Researcher: Barrier-to-autointegration factor presents a site where nonpolar and aromatic side chains lie among charged ones, so a binder must cover oily surface without stranding charges away from water. Our candidate is a helical minibinder of 91 residues.

The target sequence: MTTSQKHRDFVAEPMGEKPVGSLAGIGEVLGKKLEDKGFDKAYVVLGQFLVLKKDEDLFREWLKDTCGANAKQSRDCFGCLREWCDAFL

The starting binder: SMEKQVEETLEIVKKMARLLAPAYKKMGVTVDEAFELFVEAFQIMLKAKLIGLPMSKEEREELEKRLKKAIEENEEENKEILKEAMEKAPN

Predicted structure:
């Protein structure tokens, strides 16, 4: 078992209007940077994930470029979104 | 109210078109192709947002129907916004 509690909490329920900081790997620092660029809700980040066709490398590179996510943070965020989509879509 | 949800969603469409345009520009697709892909992505994103709202199945289905119609009625404006945003996006 390699997922965090934050990951499990996020994928356990509908995304709704949850803030971007609800995503695994996205803490207060990265969340603020994303909010400053208009990515204030988890569903907005989902939009970017879908535009990139759920491609792991493209999404993680975008996240790194946009808010400075490191390798663990970007992997966790990607996995969280992918699993949420598998469960609810 | 459904009316408020429709109005808010139409503003979210415009926001998302602007935010996602750089990705489409980087992909090198035409505005027509980008808009087609955008509509698909946006419908999925909207479903994700709506699943969490406290409403009956019947209310959600009616809201989804109204939203789809409203988005279609605003297609020209939304496509122009995406086009402009793609033109302004960094390469």
């Amino acid at each position: 078992m390699t997922t965090s509690q934050k990951h499990r909490d996020f994928v356990a329920e509908p995304m709704g209007e949850k803030p971007v900081g609800s995503l695994a790997g996205i803490g207060e620092v990265l969340g603020k940077k994303l909010e400053d660029k208009g990515f204030d809700k988890a569903y907005v980040v989902l939009g970017q994930f879908l535009v990139l066709k759920k491609d792991e490398d493209l999404f993680r590179e975008w996240l790194k470029d946009t808010c400075g996510a490191n390798a663990k943070q970007s992997r966790d965020c990607f996995g969280c979104l992918r699993e949420w989509c598998d469960a609810f879509l | 109210s459904m009316e408020k949800q429709v109005e808010e969603t139409l503003e979210i469409v415009k926001k998302m078109a602007r935010l996602l345009a750089p990705a489409y520009k980087k992909m090198g697709v035409t505005v027509d192709e980008a808009f087609e892909l955008f509509v698909e992505a946006f419908q999925i994103m909207l479903k994700a947002k709506l699943i969490g709202l406290p409403m009956s199945k019947e209310e959600r289905e009616e809201l989804e129907k109204r939203l789809k119609k409203a988005i279609e009625e605003n297609e020209e404006e939304n496509k122009e916004i995406l086009k402009e945003a793609m033109e302004k996006a960094p390469n």

Modeller: Every structure and outcome here is computed, and none is measured. Each round mutates the template, meaning the best binder so far, and is compared with it.

Researcher: Tell me what I51M does to affinity for the target.

Modeller: Raises it greatly, in the prediction, so this becomes the template. On the binder's second helix, Ile51 touches only target Pro14. Methionine also reaches target Trp84 and Phe88, probably because it is longer and more flexible, and binder Ala48 gains contact with target Met15.

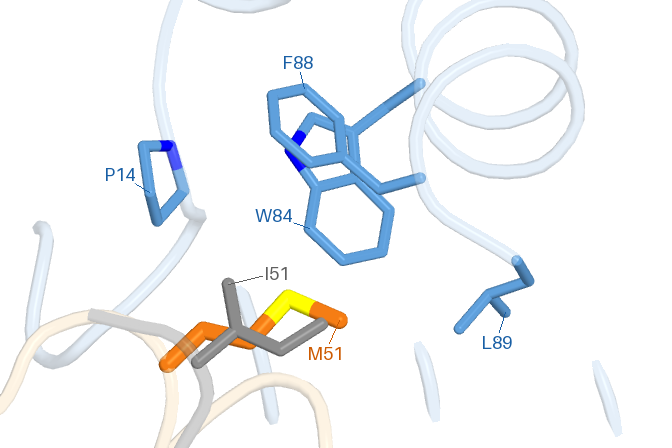
I51M, with the old side chain gray, the new one orange, and target Pro14, Trp84, Phe88 and Leu89 blue. These views use one predicted model apiece and draw its polar contacts as dashes; the text follows the consensus of the predictions, so the two can differ.

Researcher: Gain, loss or no change from I12R?

Modeller: A predicted loss. Ile12, on the binder's first helix, lies against target Tyr43, whereas arginine hydrogen-bonds to it. Binder Lys15 also loses its links to target Gly38 and Asp40. The new bond apparently fails to repay what is given up.

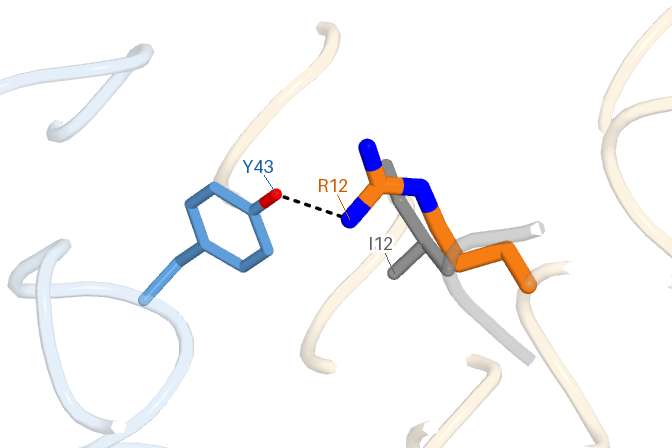
I12R beside target Tyr43.

Researcher: True or false: the I44R variant binds less tightly than the template.

Modeller: False; predicted binding is roughly equal, and the template stays. This second-helix position keeps target Leu50, loses target Leu89 and brings a positive charge near target Lys54. Arginine's nonpolar stem may stand in for isoleucine.

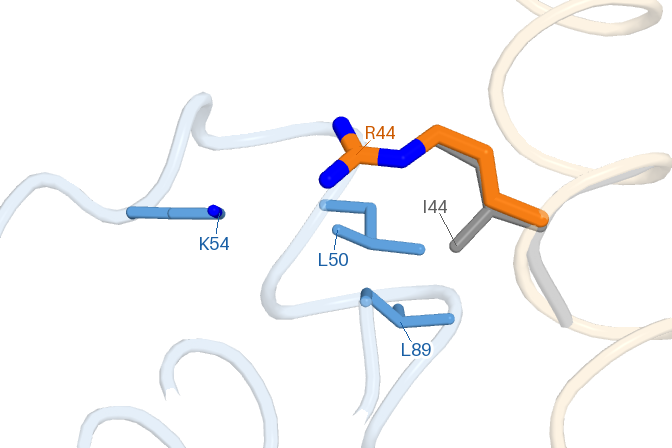
I44R with target Leu50, Lys54 and Leu89.

Researcher: Does K49M leave affinity intact?

Modeller: Yes, modelled affinity is intact, though the mutation is not adopted. Lys49, on the binder's second helix, forms a salt bridge with target Glu17 and rests on target Tyr43. Methionine keeps only the tyrosine contact, suggesting that the bridge adds little.

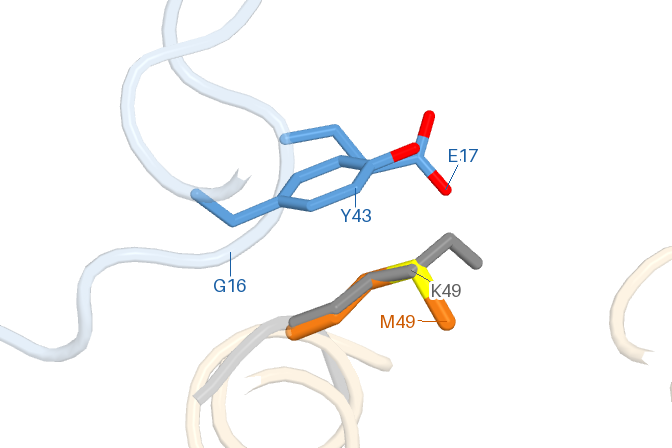
K49M with target Gly16, Glu17 and Tyr43.

Researcher: Give me a call on L37A+K49A: keep, cut, or indifferent?

Modeller: Cut; predicted binding worsens sharply. Binder Leu37, on the second helix, leans on target Lys53, which alanine hardly reaches. Binder Ala49 keeps target Tyr43 but loses Glu17, and binder Ala48 parts from target Met15. Since the salt bridge seems dispensable, I suspect the missing leucine, but neither mutation is isolated.

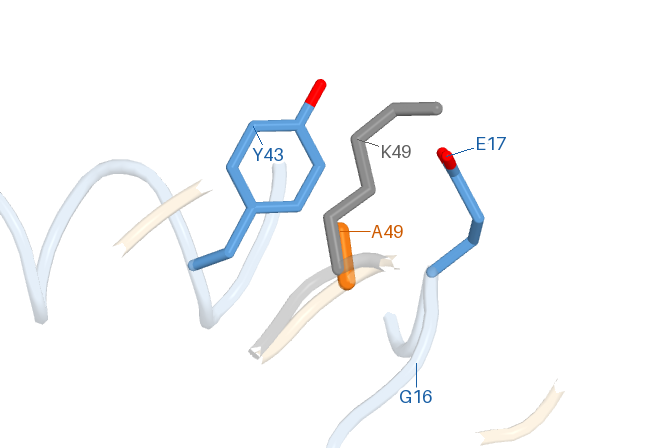
K49A with target Gly16, Glu17 and Tyr43.

Researcher: What does K15Q+M51I do to affinity?

Modeller: Lowers it steeply, as modelled. Binder Gln15 lacks lysine's salt bridge to target Asp40 and its hydrogen bond to the target's Gly38 backbone. Binder Ile51 gives up target Trp84 and Phe88. Undoing the first round's gain could explain the drop, so glutamine's share is unknown.

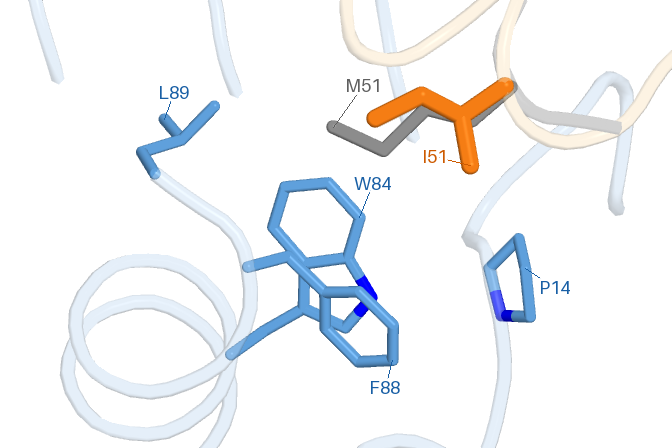
M51I with target Pro14, Trp84, Phe88 and Leu89.

Researcher: Is A48V a gain, a loss or no change?

Modeller: A large predicted loss. Ala48, on the binder's second helix, nestles against target Met15 and Trp84, and its backbone hydrogen-bonds to that of target Gly16. Valine adds target Leu46 but loses that bond, while binder Met45 leaves target Tyr43 and binder Met51 leaves target Trp84. Its branched shape may keep the helix from settling.

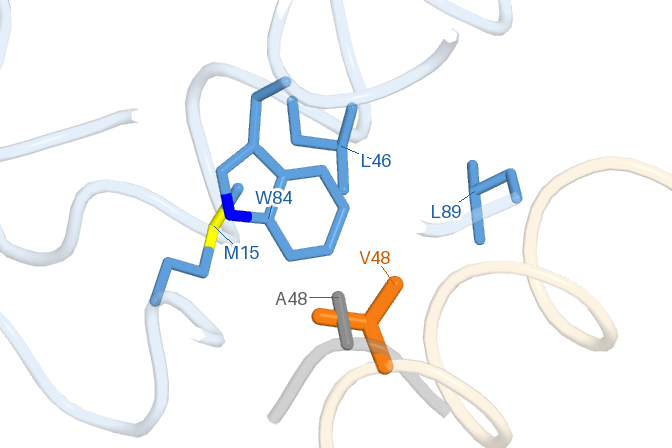
A48V with target Met15, Leu46, Trp84 and Leu89.

Researcher: True or false: M51F weakens binding relative to the template.

Modeller: True, it is predicted to bind less tightly. Phenylalanine retains target Pro14 and Phe88 but misses Trp84. A rigid ring presumably follows this surface less well than methionine does.

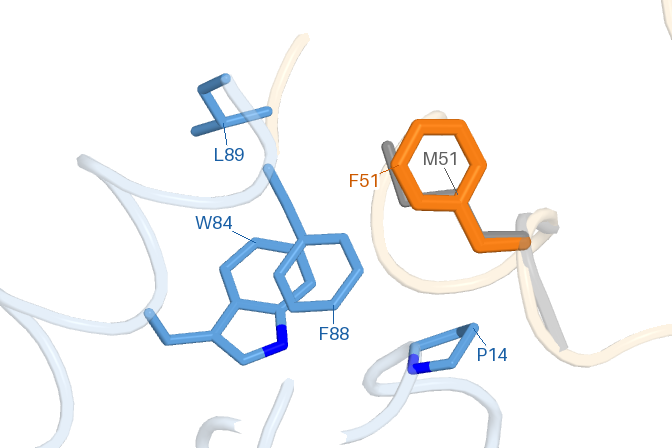
M51F with target Pro14, Trp84, Phe88 and Leu89.

Researcher: Does affinity survive A48L?

Modeller: No, computed affinity drops a long way. Leucine holds target Trp84 but loses Met15 and the backbone bond to Gly16. Binder Lys49 stops resting on target Glu17 and Tyr43, and binder Met51 loses target Trp84. As with valine, a poor local fit seems to disturb the neighbours.

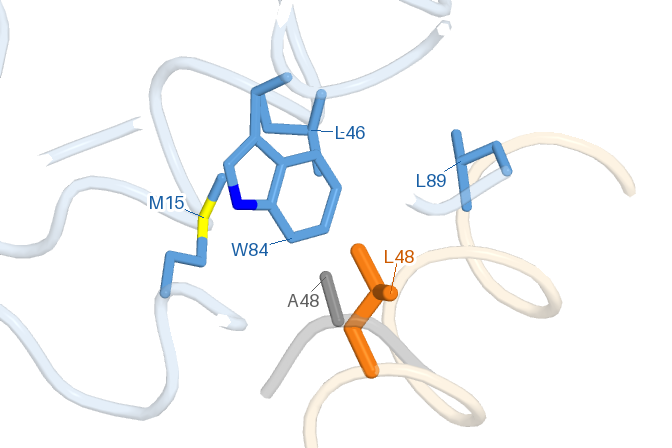
A48L with target Met15, Leu46, Trp84 and Leu89.

Researcher: Your call on K49I: keep, cut, or indifferent?

Modeller: Indifferent; predicted binding is flat, so lysine stays. Isoleucine, like methionine, forfeits the salt bridge to target Glu17 while staying against target Tyr43. A hydrocarbon surface beside that ring appears to be enough.

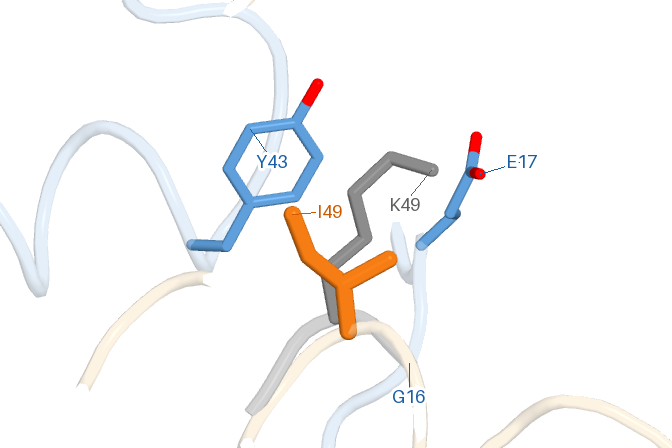
K49I with target Gly16, Glu17 and Tyr43.

Researcher: Tell me how Y24L+L67V affects affinity.

Modeller: It raises predicted affinity, and both mutations enter the template. On the binder's first helix, Leu24 only grazes target Val51, where tyrosine sits firmly. Position 67, on its third helix, has no lasting target contact either way. Binder Ile12, Met16 and Met27 gain target Val44, Gln48 and Leu52 respectively, while binder Lys15 loses its polar links. The first helix may be seating better, but neither mutation can be credited alone.

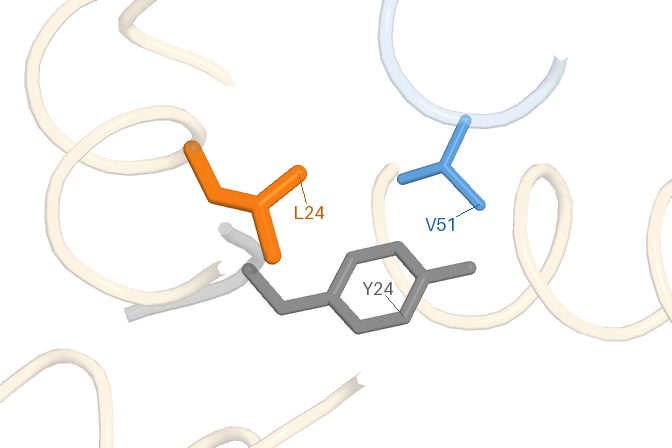
Y24L beside target Val51.

Researcher: Gain, loss or no change from F38L+A48I?

Modeller: Loss, by the prediction. Binder Phe38, on the second helix, presses on target Val51, which leucine only brushes. Binder Ile48 touches target Met15, Gly16 and Trp84 but lacks alanine's backbone hydrogen bond. First-helix contacts also shuffle, and either mutation could be responsible.

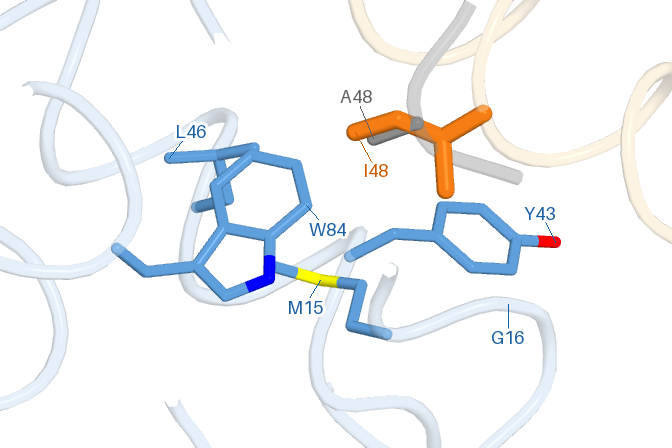
A48I with target Met15, Gly16, Tyr43, Leu46 and Trp84.

Researcher: True or false: L37G+M51L binds less tightly than the template.

Modeller: True, and the predicted gap is large. Binder Gly37 scarcely meets target Lys53. Binder Leu51 keeps methionine's partners, although binder Ala48 loses target Met15. Glycine removes a side chain and tends to destabilize helices, making it a plausible cause, but the leucine may contribute too.

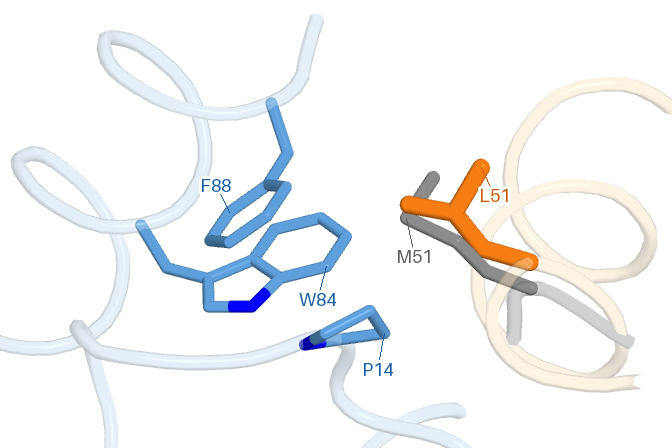
M51L with target Pro14, Trp84 and Phe88.

Researcher: Does L19F leave affinity intact?

Modeller: Yes, expected affinity is about the same, and leucine stays. This first-helix position meets target Phe39 either way, and the ring also reaches target Trp62. The contacts don't explain why that brings no benefit.

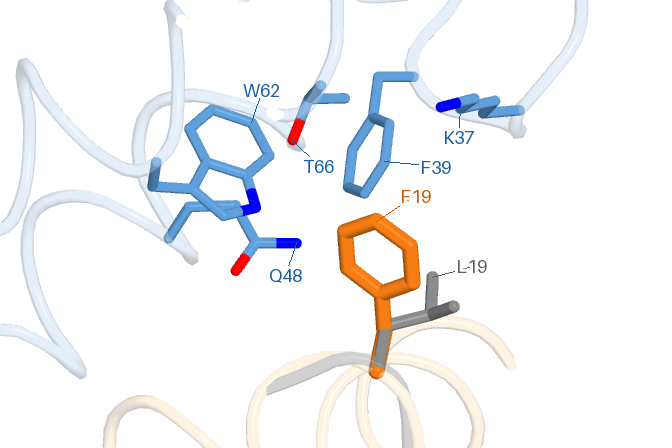
L19F with target Lys37, Phe39, Gln48, Trp62 and Thr66.

Researcher: Keep, cut, or indifferent on V29Y?

Modeller: Keep; modelled binding improves, making this the template. Val29, in a binder loop, has no stable target contact, and tyrosine only skims target Lys53. Binder Met16 moves from target Gly47 to Val44, binder Leu19 and Leu20 pick up target Gly38 and Gly47, and binder Ile12 leaves target Tyr43 and Val44. The benefit may therefore be indirect, through a shift of the first helix.

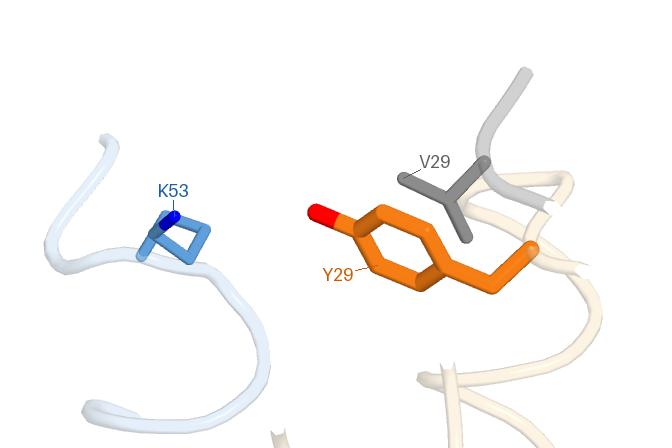
V29Y beside target Lys53.

Researcher: Tell me what A48F does to affinity.

Modeller: Leaves it essentially unchanged in the prediction, so alanine stays. Phenylalanine loses target Met15 but lies against Pro14, Trp84, Phe88 and Leu89, while binder Met51 gives up target Trp84 and Phe88. Unlike valine, leucine and isoleucine, it preserves the backbone bond to target Gly16. That suggests shape and backbone placement matter more here than size.

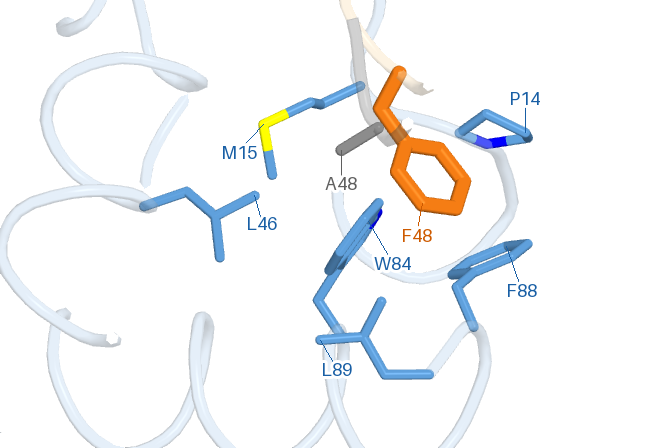
A48F with target Pro14, Met15, Leu46, Trp84, Phe88 and Leu89.

Researcher: M27W+Y29V: gain, loss or no change?

Modeller: A computed loss. Met27, on the binder's first helix, contacts target Leu52, Lys53 and Leu58. Tryptophan misses that lysine, as does binder Val29, and binder Leu19 leaves target Gly38 and Phe39. Removing the tyrosine reverses an earlier gain, so tryptophan need not be harmful itself.

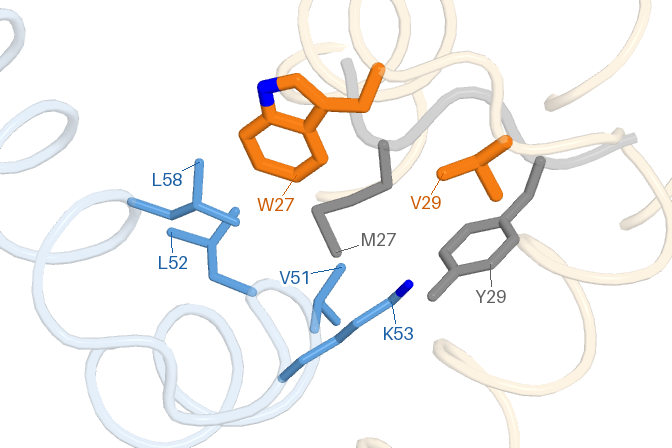
M27W+Y29V with target Val51, Leu52, Lys53 and Leu58.

Researcher: True or false: M16L+L20I binds less tightly than the template.

Modeller: False; predicted binding is about equal, and the template stands. Binder position 16 trades target Val44 for Gly47, while position 20 releases target Gly47 and keeps Gln48 and Val51. These similar nonpolar side chains seem to divide much the same surface differently.

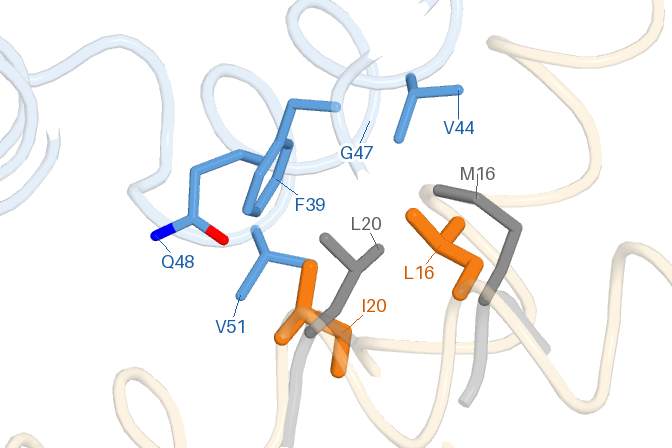
M16L+L20I with target Phe39, Val44, Gly47, Gln48 and Val51.

Researcher: Which design ranks highest overall?

Modeller: The one carrying Y24L+V29Y+I51M+L67V. It is predicted to bind far better than the start, and its interface is modelled with confidence.

Its sequence: SMEKQVEETLEIVKKMARLLAPALKKMGYTVDEAFELFVEAFQIMLKAKLMGLPMSKEEREELEKRVKKAIEENEEENKEILKEAMEKAPN

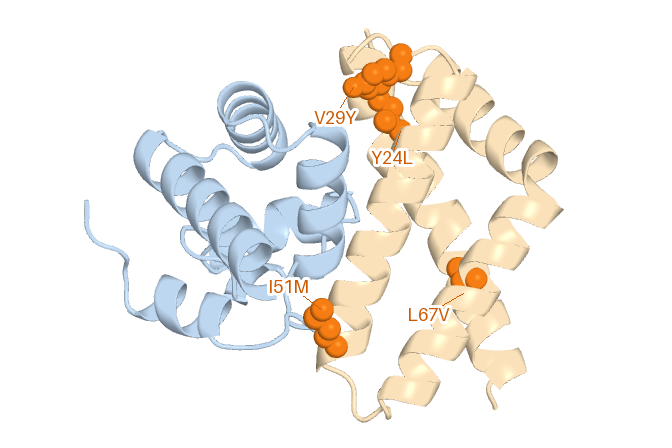
The final complex, with the target pale blue, the binder pale orange and side chains that differ from the start as orange spheres.

Researcher: What does this target want from a binder?

Modeller: The predictions favor two largely nonpolar helical faces. On the binder's second helix, they favor flexible methionine at 51, against target Pro14, Trp84 and Phe88, and a residue at 48 that preserves the backbone bond to target Gly16, as alanine and phenylalanine do. Binder Leu37 against target Lys53 looks worth keeping, though that evidence comes from paired mutations. Binder Ala41, Ile44 and Met45 fill out this face against target Leu50, Tyr43 and Gly47.

On the binder's first helix, nonpolar side chains at 16, 19, 20, 24 and 27 cover target Phe39, Val44, Val51, Leu52 and Leu58, with some freedom of shape at 16, 19 and 20. The predictions also favor binder Tyr29, and Leu24 together with Val67. Charge seems less decisive, since binder position 44 accepts arginine and 49 can swap its salt bridge for methionine or isoleucine.

They argue against branched aliphatic residues at binder position 48, isoleucine or phenylalanine at 51, arginine at 12 and, less certainly, alanine or glycine at 37.